Q: A tyrosine sits at the start of a helix on this target, an EVE domain-containing protein from Thermotogae, in a site rich in lysine and arginine. What suits such a surface?

The target is: MRIAKSRSWEAFRTGREHGVWGCNRKRYGNWKPGERLVFFIENNGVAICEITGEQFESDEIIWEDNLFPNRIKFSCSNVLEGKSGAELQASIKKILREGYGPTYGTLILFGTEIPEELEKKIEELI

The starting minibinder is: NIFSKEQLRPVRDFMKERFGVDSINDATPEQIQETLQWVYDEFLYDKNDPEDREHALMVLRSLKAQ

Predicted starting complex, target first:
Amino acid sequence: MRIAKSRSWEAFRTGREHGVWGCNRKRYGNWKPGERLVFFIENNGVAICEITGEQFESDEIIWEDNLFPNRIKFSCSNVLEGKSGAELQASIKKILREGYGPTYGTLILFGTEIPEELEKKIEELI
Amino acid sequence: NIFSKEQLRPVRDFMKERFGVDSINDATPEQIQETLQWVYDEFLYDKNDPEDREHALMVLRSLKAQ
């Protein structure tokens, strides 16, 4: 299981329409097809997704304000918004804080795989 | 110091690339505020969550201690 974040619903929906996500850092190198990908979208969204391809680089313009050349392919089975999205995001964050402590915010910087015991707890909610 | 040097390195890389600043102790108040916003943008912290705000500020304090 991997965690990703989008600062905006617009950026997330644009990426989902193209089936790719991107960043400016090399963070997806150990990500494998078939792994669960959970997105946090703003403070009120959770997307339940699967990685569908290995990391690649691209200069294709997808997002208006940044290239984000380091790419990963994904598809989503469920996207929760509003109150239910916010509640699920808060519940997953609680699990991450309990397992990692206050440094949990660094998880997405390195594309870190979630430990199996935390992944099991998160899978029970989603 | 709850953050490792490895965890803080992306924040240092950002300050170097964006401002040409090697140490947060050489950053202006405006540069520090932009760095904090970058932490909210790139880390899993939410600026609307009081606990996450405290931990994001700990990133900056950990940078000053180094």
């Amino acid at each position: 299981m991997r965690i990703a974040k989008s600062r905006s619903w617009e950026a997330f929906r644009t990426g989902r329409e193209h089936g790719v996500w991107g960043c400016n850092r090399k963070r997806y190198g150990n990500w494998k097809p078939g792994e669960r990908l959970v997105f946090f979208i703003e403070n009120n969204g959770v997307a339940i997704c699967e990685i569908t391809g290995e990391q690649f680089e691209s200069d294709e313009i997808i997002w208006e304000d940044n290239l984000f050349p380091n790419r990963i392919k994904f598809s989503c089975s469920n996207v929760l918004e509003g109150k239910s999205g916010a509640e699920l995001q808060a519940s997953i964050k609680k699990i991450l804080r309990e397992g990692y402590g206050p440094t949990y915010g660094t998880l997405i910087l390195f594309g870190t795989e979630i430990p199996e015991e935390l992944e099991k707890k998160i899978e029970e909610l989603i | 110091n709850i953050f490792s040097k490895e965890q803080l390195r992306p924040v240092r890389d950002f300050m170097k690339e964006r401002f040409g600043v090697d140490s947060i102790n050489d950053a202006t108040p405006e540069q520090i505020q932009e760095t904090l916003q970058w932490v909210y943008d790139e880390f899993l912290y939410d600026k609307n969550d009081p606990e996450d705000r405290e931990h994001a500020l700990m990133v900056l304090r950990s940078l000053k201690a180094q």

A: That tyrosine is target Tyr104, and the binder starts with Leu44, Tyr45 and Asp52 against it. All structures and outcomes here are computed predictions, not measurements. Each variant is compared with the baseline, the best design so far.

Q: Is binder Phe3 to Tyr an upgrade?

A: No, the prediction is more of a sidegrade. Either ring rests against target Thr103 and Thr106, so the hydroxyl seems to add little. Phe3 stays.

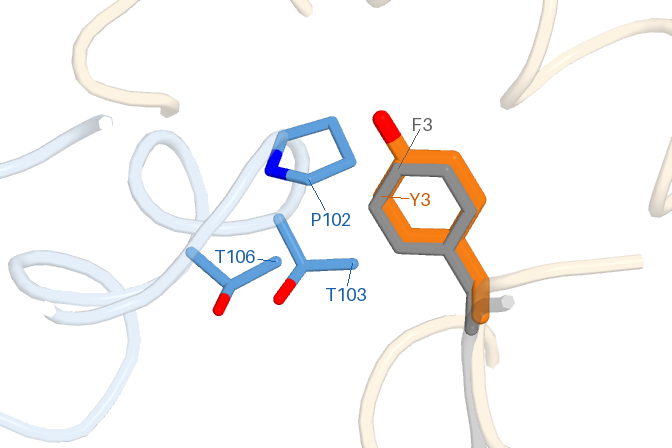
Binder Phe3 to Tyr, with the old side chain gray, the new one orange, and target Pro102, Thr103 and Thr106 blue. In every panel, a dashed line is a polar contact in that particular model; the description keeps to bonds found in a majority of the models.

Q: Phe43 to Tyr: keep or toss?

A: Toss; predicted binding worsens. In the binder's second helix, both rings meet target Gly105, Thr106 and Leu109. The contacts don't explain the loss, though partly burying a hydroxyl may be costly.

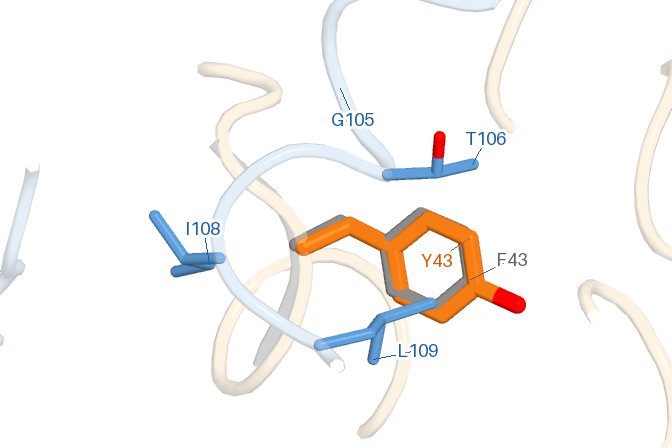
Binder Phe43 to Tyr, beside target Gly105, Thr106, Ile108 and Leu109.

Q: My colleague thinks Phe3 to Leu weakens binding. Does it?

A: Yes, greatly, in the prediction. This loop residue keeps target Thr103 but loses Thr106, the binder shifts, and its Gln7 no longer hydrogen-bonds to Thr106. Spanning both threonines may take an aromatic ring.

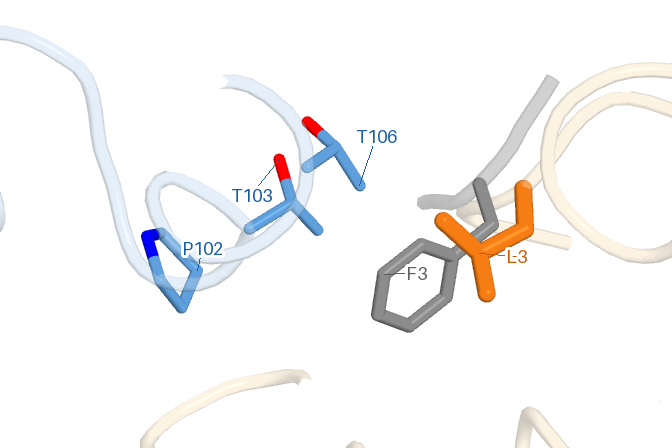
Binder Phe3 to Leu, near target Pro102, Thr103 and Thr106.

Q: Is binding lost with Gln7 to Asn?

A: No, it's predicted to be preserved. The shorter side chain, in the binder's first helix, gives up a hydrogen bond to target Thr106 and only grazes the surface, suggesting that bond matters little. Gln7 stays.

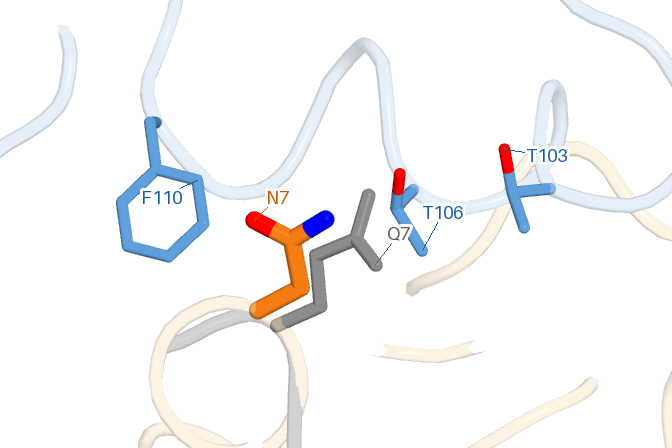
Binder Gln7 to Asn, with target Thr103, Thr106 and Phe110.

Q: Is His55 to Tyr an upgrade?

A: Yes, a large predicted upgrade, and the new baseline. From the binder's third helix, histidine touches only target Pro102, while tyrosine also reaches Arg97 and Tyr104. Binder Met58 now meets Pro102 too. The larger ring plausibly fills the space between these residues, all good partners for an aromatic face.

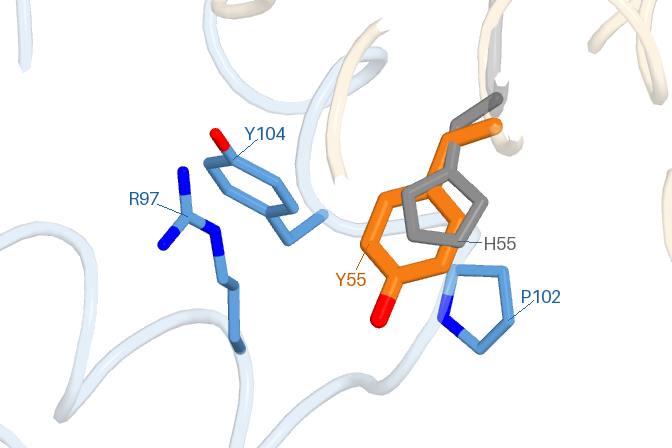
Binder His55 to Tyr, among target Arg97, Pro102 and Tyr104.

Q: Tyr55 to Arg: keep or toss?

A: Toss; modelled binding worsens. Arginine retains target Pro102 but loses Tyr104 and brings a positive charge close to Arg97, which probably repels it.

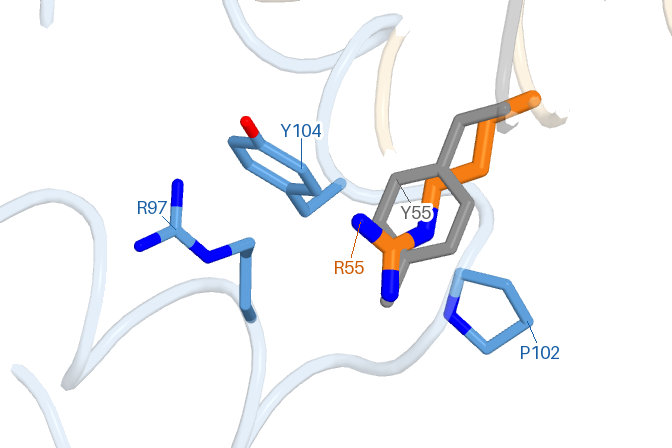
Binder Tyr55 to Arg, beside target Arg97, Pro102 and Tyr104.

Q: Does Phe43 to Tyr bind more poorly than this newer baseline, as my colleague suspects?

A: Yes, the prediction agrees with your colleague. The residue's contacts are again unchanged, so an unwelcome hydroxyl remains only an inference.

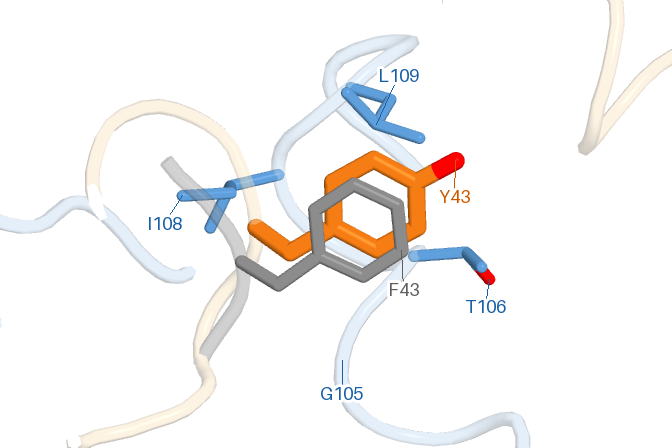
Binder Phe43 to Tyr, with target Gly105, Thr106, Ile108 and Leu109.

Q: Is binding lost with Leu44 to Glu?

A: Yes, predicted binding declines sharply. The loop leucine lies against target Ile3, Lys5, Phe40, Tyr104 and Gly105. Glutamate forms salt bridges with Lys5 and Lys93, but the binder loses backbone hydrogen bonds to Gly105 and Lys5. The bridges may not repay the cost of stripping water from a charge beside target Phe40 and Ile108.

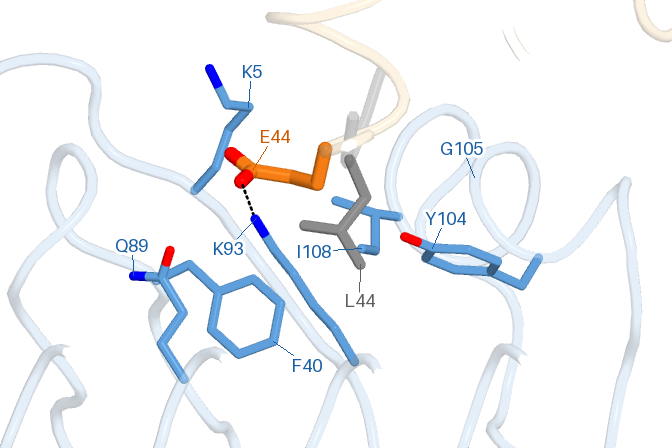
Binder Leu44 to Glu, among target Lys5, Phe40, Lys93, Tyr104 and Ile108.

Q: Is Phe43 to Glu an upgrade?

A: No, a severe predicted downgrade. The binder has no reliable placement, so there are no new contacts to interpret. Presumably a carboxylate cannot replace a nonpolar ring against target Gly105 and Leu109.

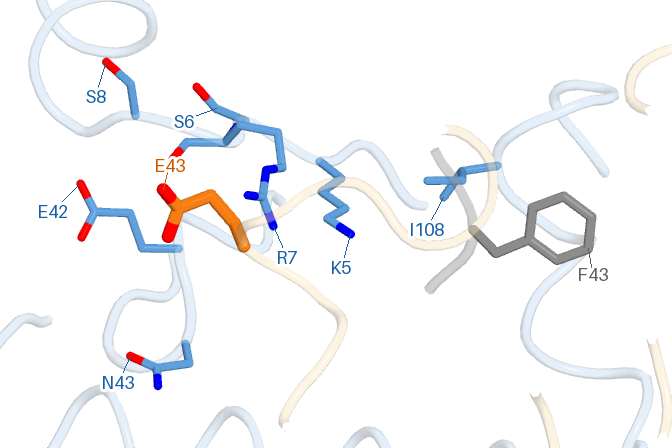
Binder Phe43 to Glu, laid onto the earlier design's pose, with target Lys5, Arg7, Asn43 and Ile108.

Q: Tyr55 to Glu: keep or toss?

A: Toss; computed binding worsens. Glutamate pairs with target Arg97 and still touches Pro102, but loses Tyr104. Even a complementary charge seems to be worth less here than the ring's broad contact.

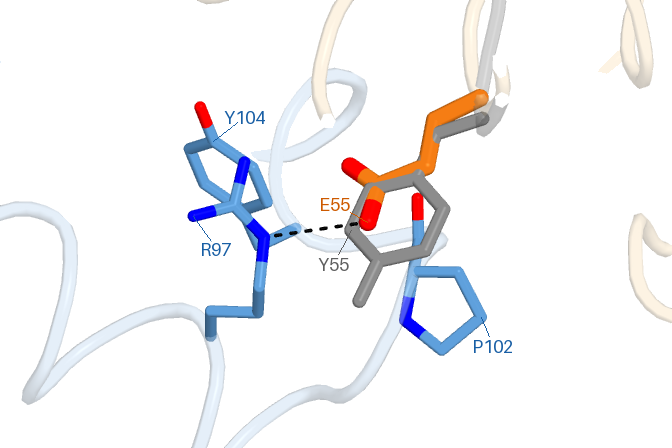
Binder Tyr55 to Glu, near target Arg97, Pro102 and Tyr104.

Q: My colleague expects weaker binding from Leu44 to Gly. What is your opinion?

A: It's predicted to bind more strongly, and it becomes the baseline. Leucine's packing disappears, and glycine makes a backbone hydrogen bond to target Lys93. Binder Trp38 gains contact with target Leu109, binder Glu42 pairs with target Arg25, and binder Tyr45 hydrogen-bonds to the backbone of target Gly105. Glycine's flexibility may let its neighbours settle better. The backbone bonds to target Lys5 vanish here too, so their loss alone is unlikely to explain the result for Glu44.

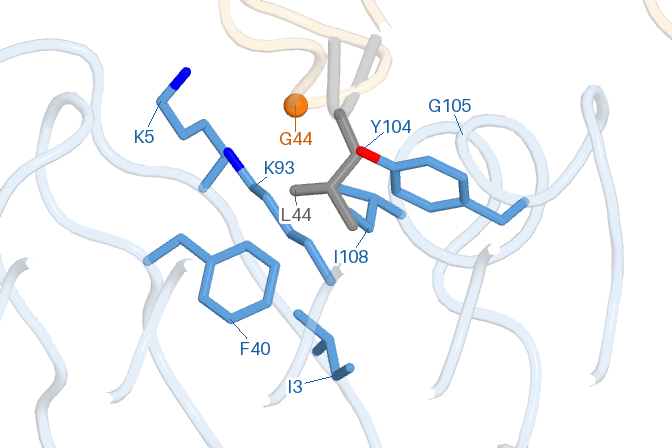
Binder Leu44 to Gly, among target Ile3, Lys5, Phe40, Lys93 and Gly105.

Q: With Gly44 in place, is binding lost with Tyr55 to Arg?

A: Yes, it declines in the prediction. Arginine keeps only target Pro102. This time its charge isn't close to Arg97, which points to lost ring packing as the common cause.

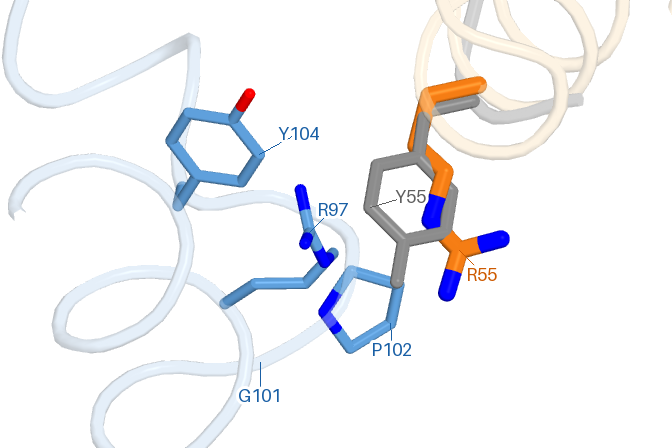
Binder Tyr55 to Arg, with target Arg97, Gly101, Pro102 and Tyr104.

Q: Is Glu6 to Tyr an upgrade?

A: No, a predicted sidegrade. In the binder's first helix, glutamate hardly reaches target Phe110, whereas tyrosine lies against it, to no evident benefit. Glu6 stays.

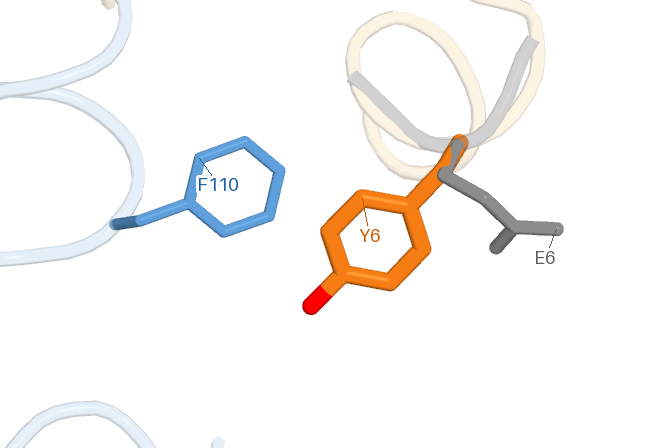
Binder Glu6 to Tyr, beside target Phe110.

Q: Gln7 to Met: keep or toss?

A: Either; expected binding is about the same, so the baseline stands. Methionine adds target Thr103 to the Thr106 contact, while binder Tyr45 loses its bond to target Gly105, perhaps an even trade.

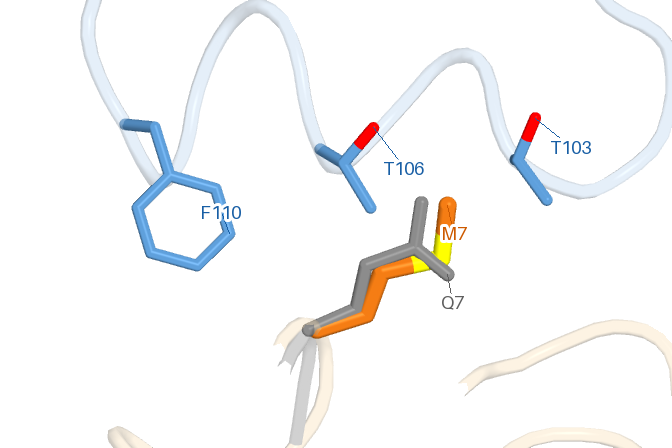
Binder Gln7 to Met, near target Thr103, Thr106 and Phe110.

Q: Is it true, as my colleague thinks, that Phe43 to Met binds more poorly?

A: No, predicted binding is comparable. Methionine covers target Gly105 and Leu109 as the ring does, and adds Thr106. This position seems to need nonpolar bulk more than aromaticity. Phe43 stays.

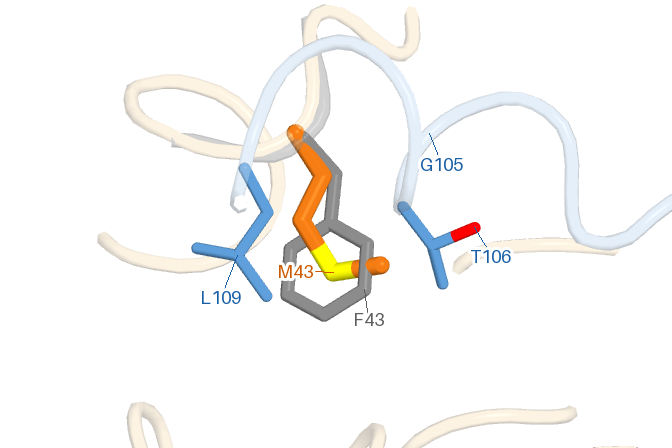
Binder Phe43 to Met, with target Gly105, Thr106 and Leu109.

Q: Is binding lost with Ile2 to Val?

A: No, it's preserved in the model. Isoleucine, in the binder's opening loop, only brushes target Pro102 and Thr103, while valine settles on Pro102. This edge probably contributes little, and Ile2 stays.

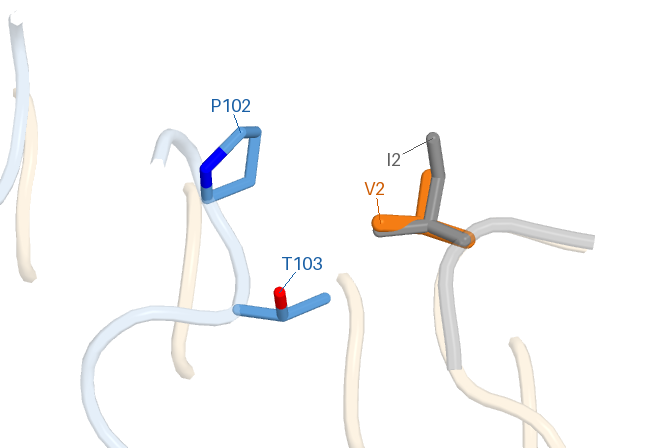
Binder Ile2 to Val, beside target Pro102 and Thr103.

Q: Is Pro10 to Ser an upgrade?

A: No, a predicted downgrade. Proline, in the binder's first helix, sits against target Leu109 and Phe110. Serine scarcely reaches them, and binder Trp38 loses Leu109 as well. A small polar group likely covers this greasy patch poorly.

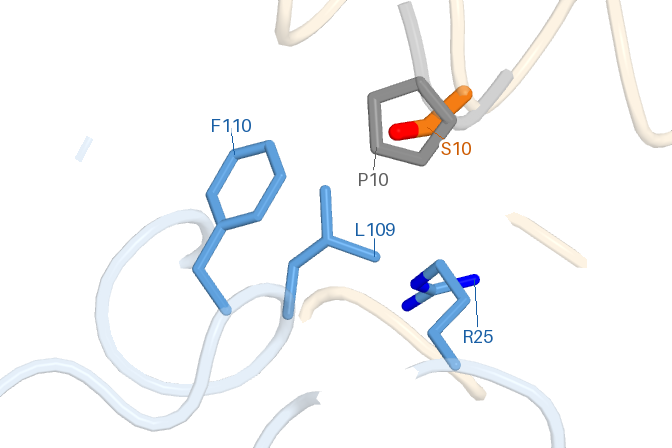
Binder Pro10 to Ser, near target Arg25, Leu109 and Phe110.

Q: Which design comes out best?

A: The one carrying His55 to Tyr and Leu44 to Gly, which is predicted to bind far better than the start, with a confidently modelled interface.

Its sequence is: NIFSKEQLRPVRDFMKERFGVDSINDATPEQIQETLQWVYDEFGYDKNDPEDREYALMVLRSLKAQ

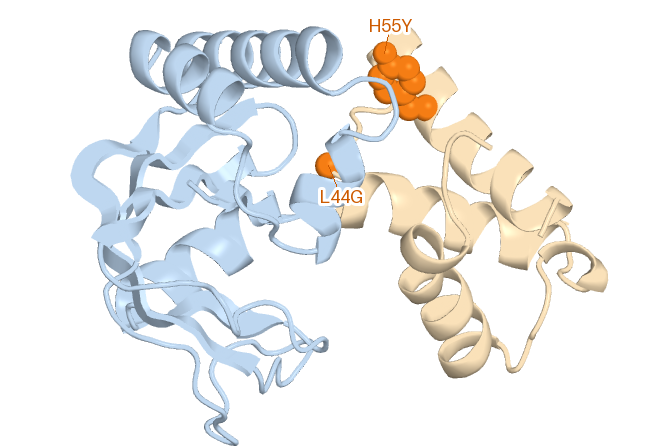
The final complex, with the target pale blue, the binder pale orange, and the changed binder residues Gly44 and Tyr55 as orange spheres.

Q: So what does this target want from a binder?

A: The predictions favor covering the stretch from target Pro102 to Phe110 with aromatic and nonpolar groups. That means tyrosine at binder position 55 against target Arg97, Pro102 and Tyr104, and phenylalanine or methionine at 43 against Gly105 and Leu109. They also favor an aromatic ring at binder position 3 across the two threonines, proline at 10 against target Leu109 and Phe110, and glycine at 44, beside the binder's Tyr45.

Acidic binder residues complete the modelled interface, with Glu42 pairing with target Arg25 and Arg27, and Asp49 and Asp52 with target Arg97, though no variant tests them. Binder positions 2, 6 and 7 tolerate the changes tried.

The predictions disfavor leucine at 3, serine at 10, tyrosine at 43 and arginine at 55. Despite the site's positive charge, they also disfavor glutamate at 43, 44 or 55, even where it gains a salt bridge.